Scientist: The target is a Rieske (2Fe-2S) protein from Acinetobacter, possibly just one domain: MQAHSLISWSSLKPLQPAYALAVNVDLMVLRLEDDDAEQVVVMYGRCQHRGALMADAHIQGDKIVCGLHGSHYIYKTGINPRYLNKNLQKFKAWGRERSGFCRFRRN

The starting binder is a nanobody, numbered sequentially along its chain: QVQLVESGGGSVQAGGSLRLSCAASGVTFKLLLMGWFRQAPGKQREFVAAIVRYNGTTYYADSVKGRFTITRDNAKNTMYLQMDSLKPEDTAVYYCNAVLRDRGYNNIIYWGQGTQVTVSS

Structure prediction before any mutation:
Amino acid sequence: MQAHSLISWSSLKPLQPAYALAVNVDLMVLRLEDDDAEQVVVMYGRCQHRGALMADAHIQGDKIVCGLHGSHYIYKTGINPRYLNKNLQKFKAWGRERSGFCRFRRN
Amino acid sequence: QVQLVESGGGSVQAGGSLRLSCAASGVTFKLLLMGWFRQAPGKQREFVAAIVRYNGTTYYADSVKGRFTITRDNAKNTMYLQMDSLKPEDTAVYYCNAVLRDRGYNNIIYWGQGTQVTVSS
């Protein structure tokens, strides 16, 4: 699958969900703290319950929490441990390249 | 081929204890999470507990917090559910599950066959 540029790296703040649109898919981009081996997480950007934007969600511990109905997803995996059929697809992603963009690969 | 082998189910009086085990074999992809769901007759399957492989974080349904404890043995790809202070409403078939990530970055969910837990008053 082809790699795509999403958003400038400098526009991302650690642990602040950000919105990106690529290949007609709403995405949530989450820059991790600089000491994390995984620099950035990219996942499908709509909560499975009612379609709320995950970029508007908040971080609580190791979870991202949808504000509309409080659905919880483990942000490093996209897994909702309570509702396994409602996980958010995580994509392979990487940040801080020579280009200065966050990039991802669609599955 | 991934297989989940469950053990430890059975019958017990209210207030009693049981310990469930679930061993994953044939794991060739990255194991992310293991957990338990349960289903009583005529009801939807509901979440019970889960444990994240990489950091040991646990999640519990509110109805079991303080009574059930999930633990893991990463070397054996095995998790355990200690169930204490059992109540008749805990009666259900308990299903082990595992979530793996394949090379295409897809999550794959495997389920065990289920084990009956019966709690009599």

Where do they meet?

Colleague: The nanobody covers the target's Ile79, Pro81 and Leu84, flanked by Asp62, Lys63, Lys76, Arg82 and the stretch from Gln89 to Lys92. All structures and binding effects here are computed, not observed.

Scientist: The binder's Leu32, in CDR1, rests on target Thr77 and Ile79. Does binding survive p.Leu32Gly intact?

Colleague: No, predicted binding weakens sharply, and no reliable pose emerges. Glycine probably leaves that hydrophobic spot uncovered.

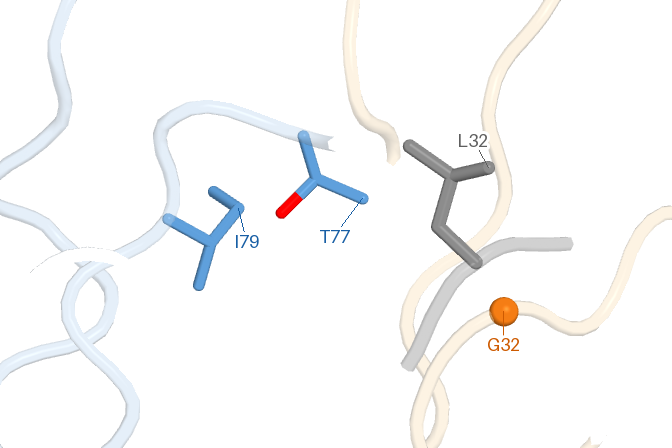
The p.Leu32Gly site with target Thr77 and Ile79; close-ups show old side chains gray, new ones orange and target residues blue. In every panel, a dashed line is a polar contact in that particular model; only those that persist from model to model count as bonds in the text.

Scientist: In CDR3, Tyr105 lies along target Lys90, Phe91 and Lys92, with a backbone hydrogen bond to Gln89. How would p.Tyr105Asp change engagement?

Colleague: Modelled engagement is about unchanged. Aspartate trades those contacts for a salt bridge to Lys92, apparently an even exchange. We keep the starting design.

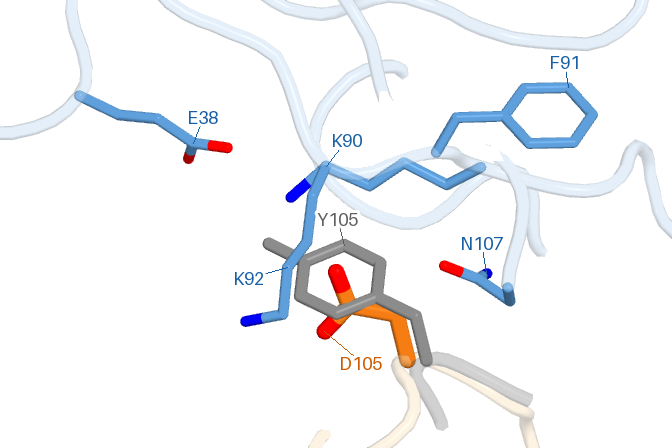
p.Tyr105Asp near target Lys90, Phe91 and Lys92.

Scientist: CDR3's Gly104 grazes the target's Asn107, while the binder's own Asn107 grazes Thr77, Ile79 and Asn87. Tell me what p.Gly104Leu/p.Asn107Tyr does to affinity.

Colleague: Predicted affinity hardly moves, so neither stays. Leu104's backbone bonds to target Asn107, and Tyr107 bonds to Thr77's backbone and meets Ile79 and Asn87. Tyr105 loses Phe91, perhaps offsetting this.

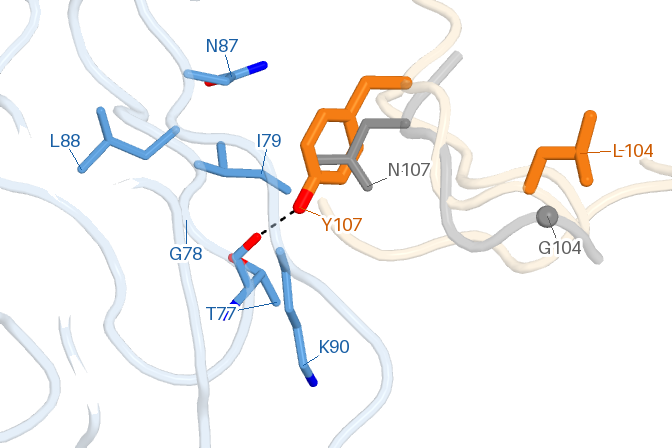
p.Gly104Leu/p.Asn107Tyr with target Thr77, Ile79 and Asn87.

Scientist: The binder's Leu33 brushes Ile74 and Pro81, Tyr54 in CDR2 leans on Lys76, and Asn106 brushes target Gln89 and Asn107. Does binding withstand p.Leu33Gln/p.Tyr54Met/p.Asn106His?

Colleague: No, it is predicted to be far weaker, with no dependable pose. Polar glutamine may suit its nonpolar surroundings poorly, but the effects can't be separated.

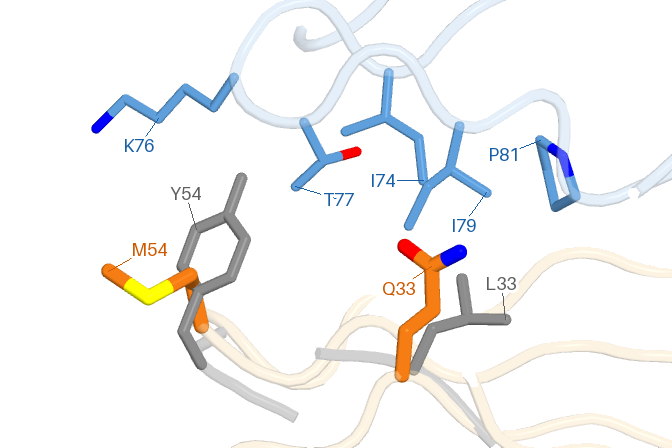
p.Leu33Gln/p.Tyr54Met overlaid on the earlier pose, near target Ile74, Lys76 and Pro81.

Scientist: Thr57 in CDR2 only just reaches target Asp62. How would p.Thr57Arg alter engagement?

Colleague: It strengthens predicted engagement, giving the best design so far. Arginine lies against Asp62 and forms a salt bridge, so length and positive charge both plausibly help.

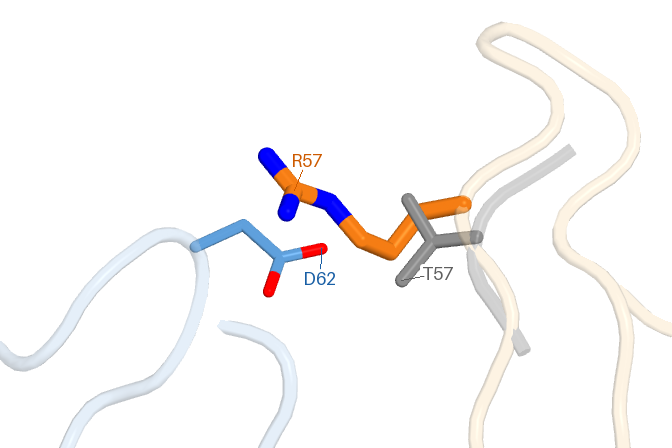
p.Thr57Arg beside target Asp62.

Scientist: CDR3's Asn97 touches target Leu84, and Tyr105 still lines Gln89 through Lys92. What does p.Asn97Arg/p.Tyr105Asp do to affinity?

Colleague: Expected affinity falls steeply, and the pose becomes uncertain. Asp105 is tolerated alone in an earlier step, so suspicion falls on Arg97, bulky and charged beside Leu84.

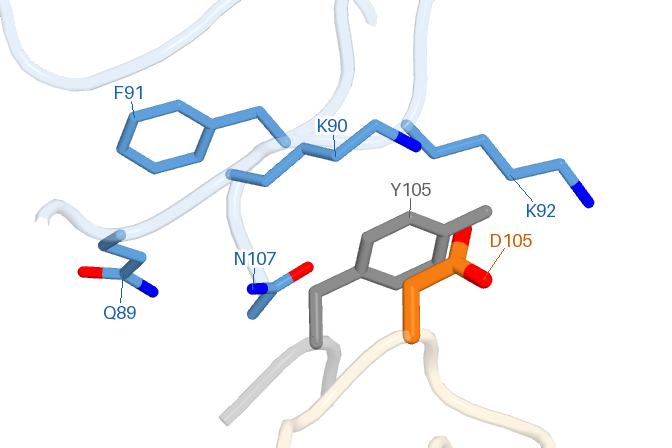
p.Tyr105Asp with target Gln89 through Lys92.

Scientist: The binder's Leu32 covers Thr77 and Ile79, and Val99 in CDR3 meets Ile79 and Leu84. Does binding survive p.Leu32Tyr/p.Val99Tyr?

Colleague: No, modelled binding is much poorer, without a convincing pose. Either ring could crowd the area around Ile79.

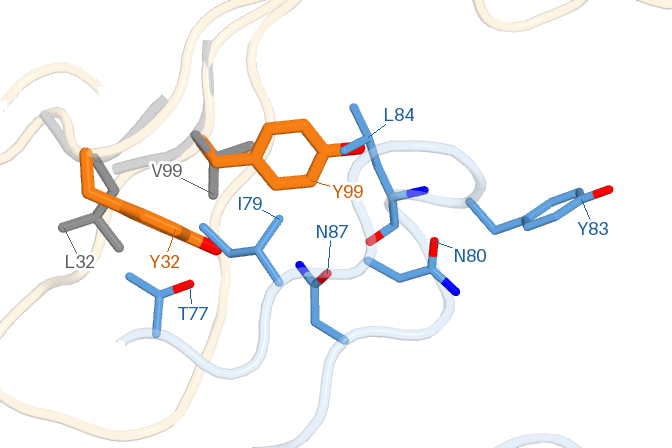
p.Leu32Tyr/p.Val99Tyr overlaid on the earlier pose, with target Thr77, Ile79 and Leu84.

Scientist: Back to the binder's Asn107, which skims Thr77, Ile79 and Asn87. How would p.Asn107Leu change engagement?

Colleague: Predicted engagement strengthens, and we carry it forward. Leucine settles against Ile79 and Asn87, probably extending the hydrophobic contact.

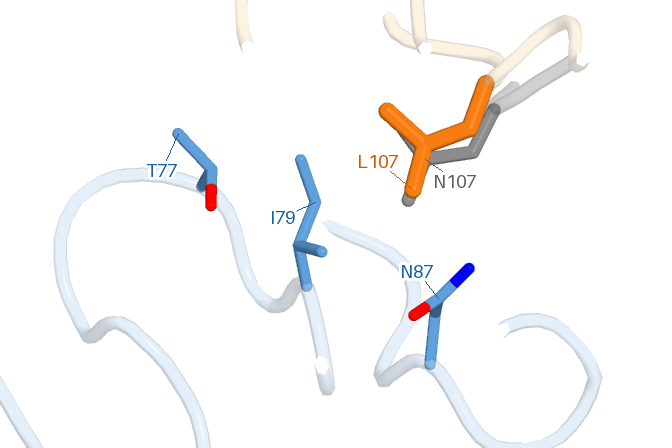
p.Asn107Leu with target Thr77, Ile79 and Asn87.

Scientist: In CDR2, Asn55 grazes Asp62, while Tyr59 hydrogen-bonds to it and touches Lys63, Ile74 and Pro81. CDR3's Arg101 sits near the like-charged Lys90. Tell me what p.Asn55Ser/p.Tyr59Glu/p.Arg101Gly does to affinity.

Colleague: It raises predicted affinity, making this the best design so far. Glu59 hydrogen-bonds to target His72, touches Pro81 and forms a salt bridge with Arg82. Ser55 and Gly101 make no lasting contact. Both the new charge pair and the removed repulsion could contribute.

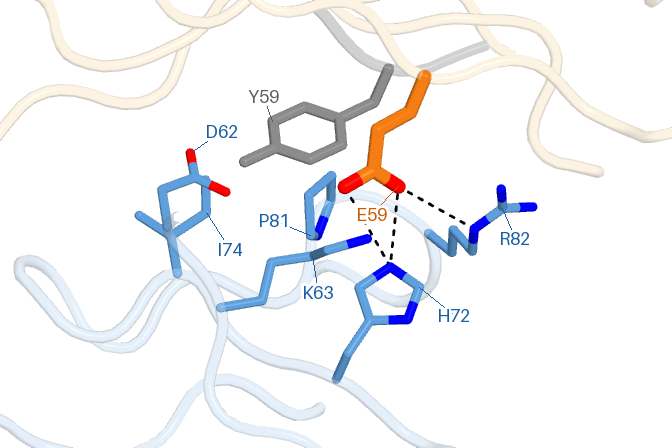
p.Tyr59Glu among target Lys63, His72, Pro81 and Arg82.

Scientist: So our Glu59 engages His72, Pro81 and Arg82, and Asn97 touches Leu84. Does binding hold with p.Glu59Thr/p.Asn97Leu?

Colleague: No, the prediction is far worse, with no trustworthy pose. Threonine cannot form the salt bridge, and leucine may fit poorly where asparagine sits. Either could be responsible.

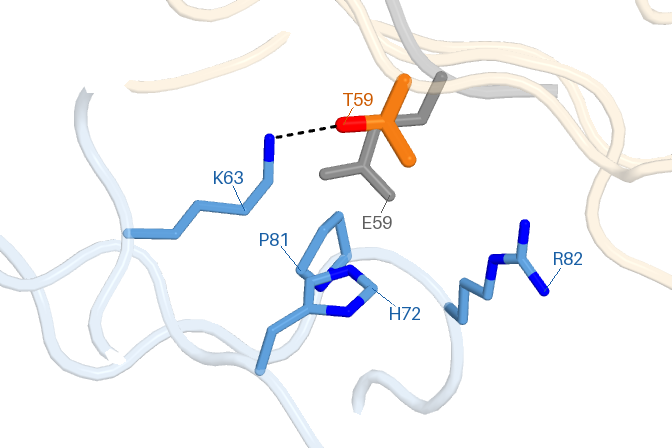
p.Glu59Thr near target His72, Pro81 and Arg82.

Scientist: CDR3's Arg103 has no consistent target contact. How would p.Arg103Pro affect engagement?

Colleague: Computed engagement is essentially unchanged, so arginine stays. Proline makes no regular contact either, and the binder's Asn106 loses a hydrogen bond to Gln89 at little apparent cost.

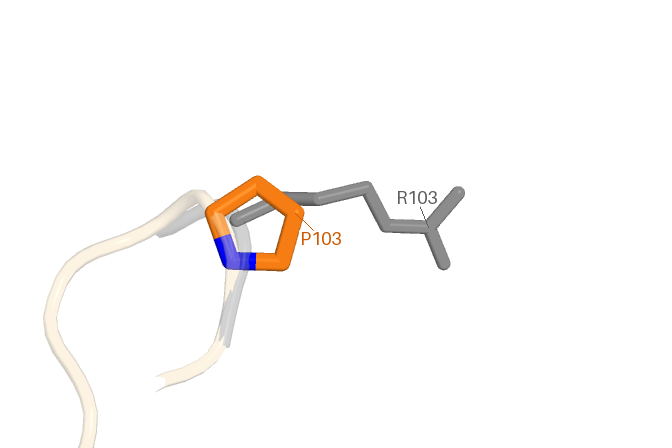
p.Arg103Pro, with no target residue close enough to draw.

Scientist: Our Gly104 now lacks a steady contact, while Tyr105 lines Gln89 through Lys92. What does p.Gly104Asn/p.Tyr105Leu do to affinity?

Colleague: Predicted affinity rises, and both substitutions stay. Leu105 preserves tyrosine's contacts, Asn104 lightly touches the same stretch, and Arg103 gains a backbone hydrogen bond to target Lys92. The loop may sit better, although Asn106's bond to Gln89 disappears.

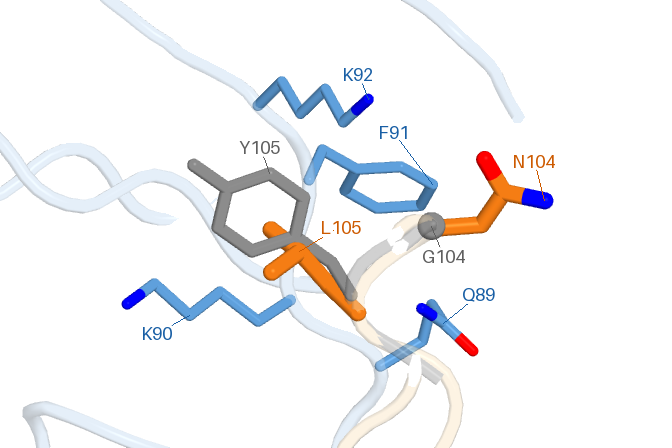
p.Gly104Asn/p.Tyr105Leu along target Gln89 through Lys92.

Scientist: Our Glu59 holds His72 and Arg82, and Leu105 follows that stretch. Does binding survive p.Glu59Tyr/p.Leu105Tyr intact?

Colleague: No, it weakens in the model. Both tyrosines recover their original contacts, but the links from position 59 to His72 and Arg82 go, as does Arg103's bond to Lys92. Those losses may explain it.

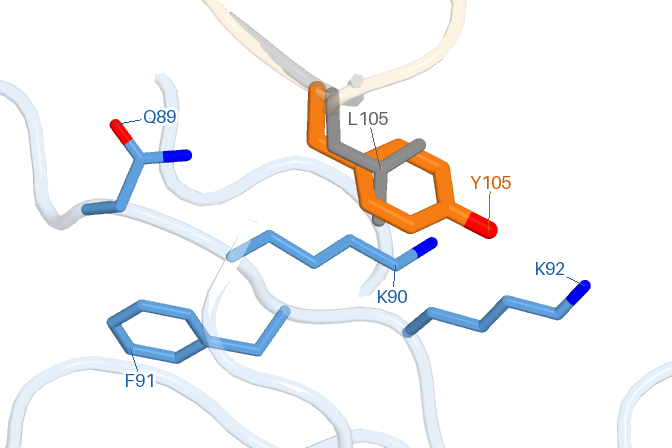
p.Leu105Tyr along target Gln89 through Lys92.

Scientist: The binder's Tyr54 leans on Lys76, Leu105 on Lys90 through Lys92, and Leu107 on Ile79 and Asn87. How would p.Tyr54Asp/p.Leu105Tyr/p.Leu107Phe change engagement?

Colleague: It weakens predicted engagement. Phe107 additionally reaches Thr77 and Gly78, and Tyr105 keeps leucine's contacts. But Asp54 lets go of Lys76 despite its opposite charge, and Arg103's bond is lost again, perhaps outweighing the extra packing.

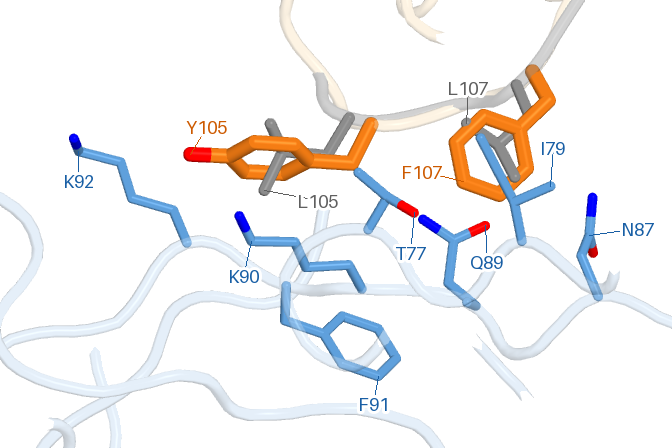
p.Leu105Tyr/p.Leu107Phe with target Ile79, Asn87 and Lys90 through Lys92.

Scientist: With our Leu32 on Thr77 and Ile79, and Tyr54 on Lys76, tell me what p.Leu32Pro/p.Tyr54Val does to affinity.

Colleague: It greatly lowers expected affinity. Pro32 merely brushes Thr77, and Val54 scarcely reaches Lys76, suggesting both are too short. The binder's Phe37 also loses Arg82, and new contacts elsewhere don't compensate.

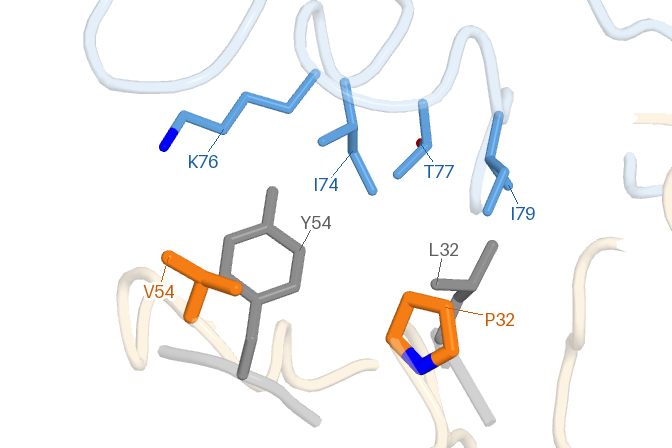
p.Leu32Pro/p.Tyr54Val near target Lys76, Thr77 and Ile79.

Scientist: Our Leu107 sits against Ile79 and Asn87. Does binding tolerate p.Leu107Arg?

Colleague: No, predicted binding drops heavily, leaving no credible pose. A long, charged side chain probably suits Ile79 poorly, particularly on a lysine-rich surface.

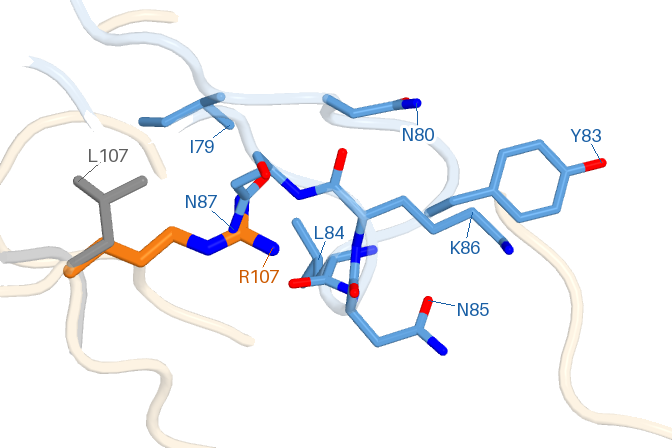
p.Leu107Arg overlaid on the earlier pose, near target Ile79, Leu84 and Asn87.

Scientist: CDR1's Leu33 now contacts target Ile79. How would p.Leu33Phe change engagement?

Colleague: Modelled engagement is far weaker, and no pose is assured. Phenylalanine is also hydrophobic, so size or shape is the likelier problem.

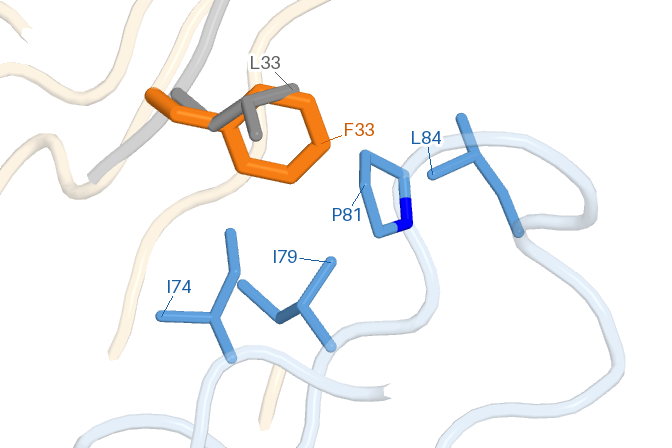
p.Leu33Phe among target Ile74, Ile79, Pro81 and Leu84.

Scientist: Our Arg57 forms a salt bridge with Asp62 but also touches the like-charged Lys63. What does p.Arg57Lys do to affinity?

Colleague: Predicted affinity stays about level, and we keep arginine. Lysine touches Asp62 without the bridge, but the unfavorable approach to Lys63 disappears and Glu59 pairs with Lys63, possibly balancing the loss.

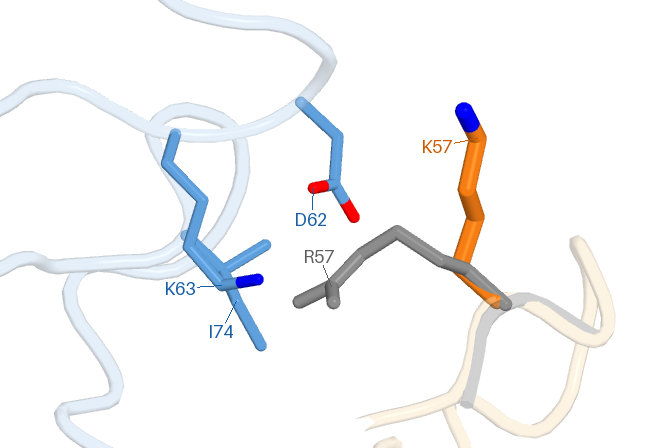
p.Arg57Lys with target Asp62, Lys63 and Ile74.

Scientist: The binder's Leu32 meets Thr77 and Ile79, Tyr54 meets Lys76, and Arg57 meets Asp62 and Lys63. Does binding survive p.Leu32Asp/p.Tyr54Lys/p.Arg57Gln?

Colleague: No, it is predicted to weaken severely. Asp32 keeps leucine's partners but places a charge against Ile79, Lys54 leaves Lys76, and Gln57 touches Asp62 without a salt bridge. Phe37, Asn97 and Arg103 also lose contacts. Any of the substitutions might contribute.

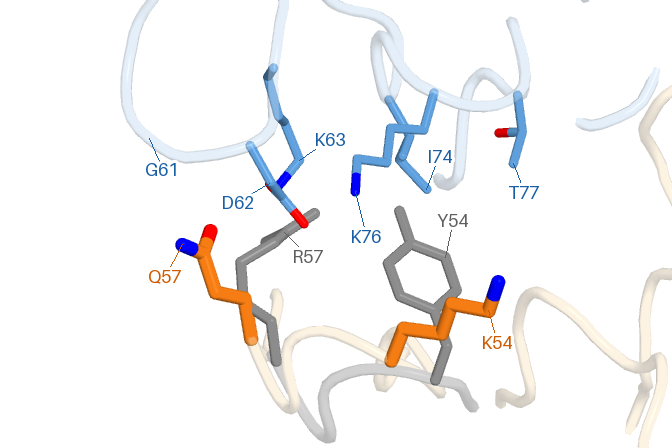
p.Tyr54Lys/p.Arg57Gln near target Asp62, Lys63 and Lys76.

Scientist: Which design is best overall?

Colleague: The one carrying p.Asn55Ser/p.Thr57Arg/p.Tyr59Glu/p.Arg101Gly/p.Gly104Asn/p.Tyr105Leu/p.Asn107Leu. It is predicted to bind far better than the start, with a confidently modelled interface.

Its sequence is: QVQLVESGGGSVQAGGSLRLSCAASGVTFKLLLMGWFRQAPGKQREFVAAIVRYSGRTEYADSVKGRFTITRDNAKNTMYLQMDSLKPEDTAVYYCNAVLGDRNLNLIIYWGQGTQVTVSS

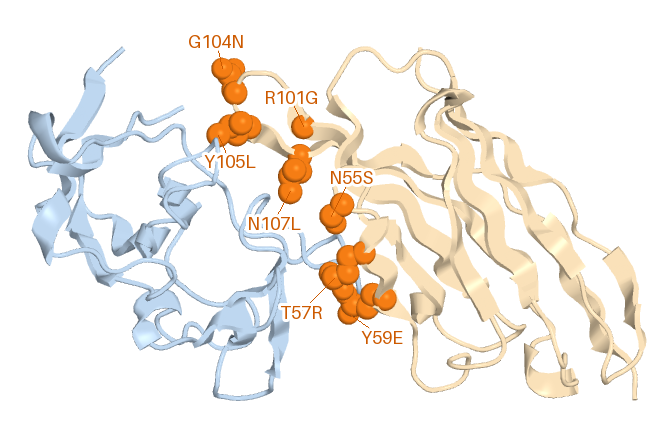
The final complex, target pale blue and binder pale orange, with side chains that differ from the start as orange spheres.

Scientist: What does this target want from a binder?

Colleague: The predictions favor medium-sized aliphatic side chains around its Ile79: the binder's Leu32, Leu33, Val99 and Leu107. Asn97, Ile109 and the framework's Phe37, Phe47 and Trp111 cover the patch formed by Pro81, Arg82 and Leu84, and Tyr60's backbone bonds to Arg82.

Around that center, they favor a long, positive residue at binder position 57 facing Asp62. Glu59 toward His72 and Arg82, Tyr54 on Lys76, Gly101 in place of an arginine near Lys90, and Asn104 with Leu105 along Gln89 through Lys92 also look suitable, though those preferences come from combined substitutions.

They argue against glycine at binder position 32, phenylalanine at 33 and arginine at 107. Every replacement of Leu32, Leu33, Tyr54, Asn97 or Val99 comes with poorer predicted binding, often alongside other changes, so those are best left alone.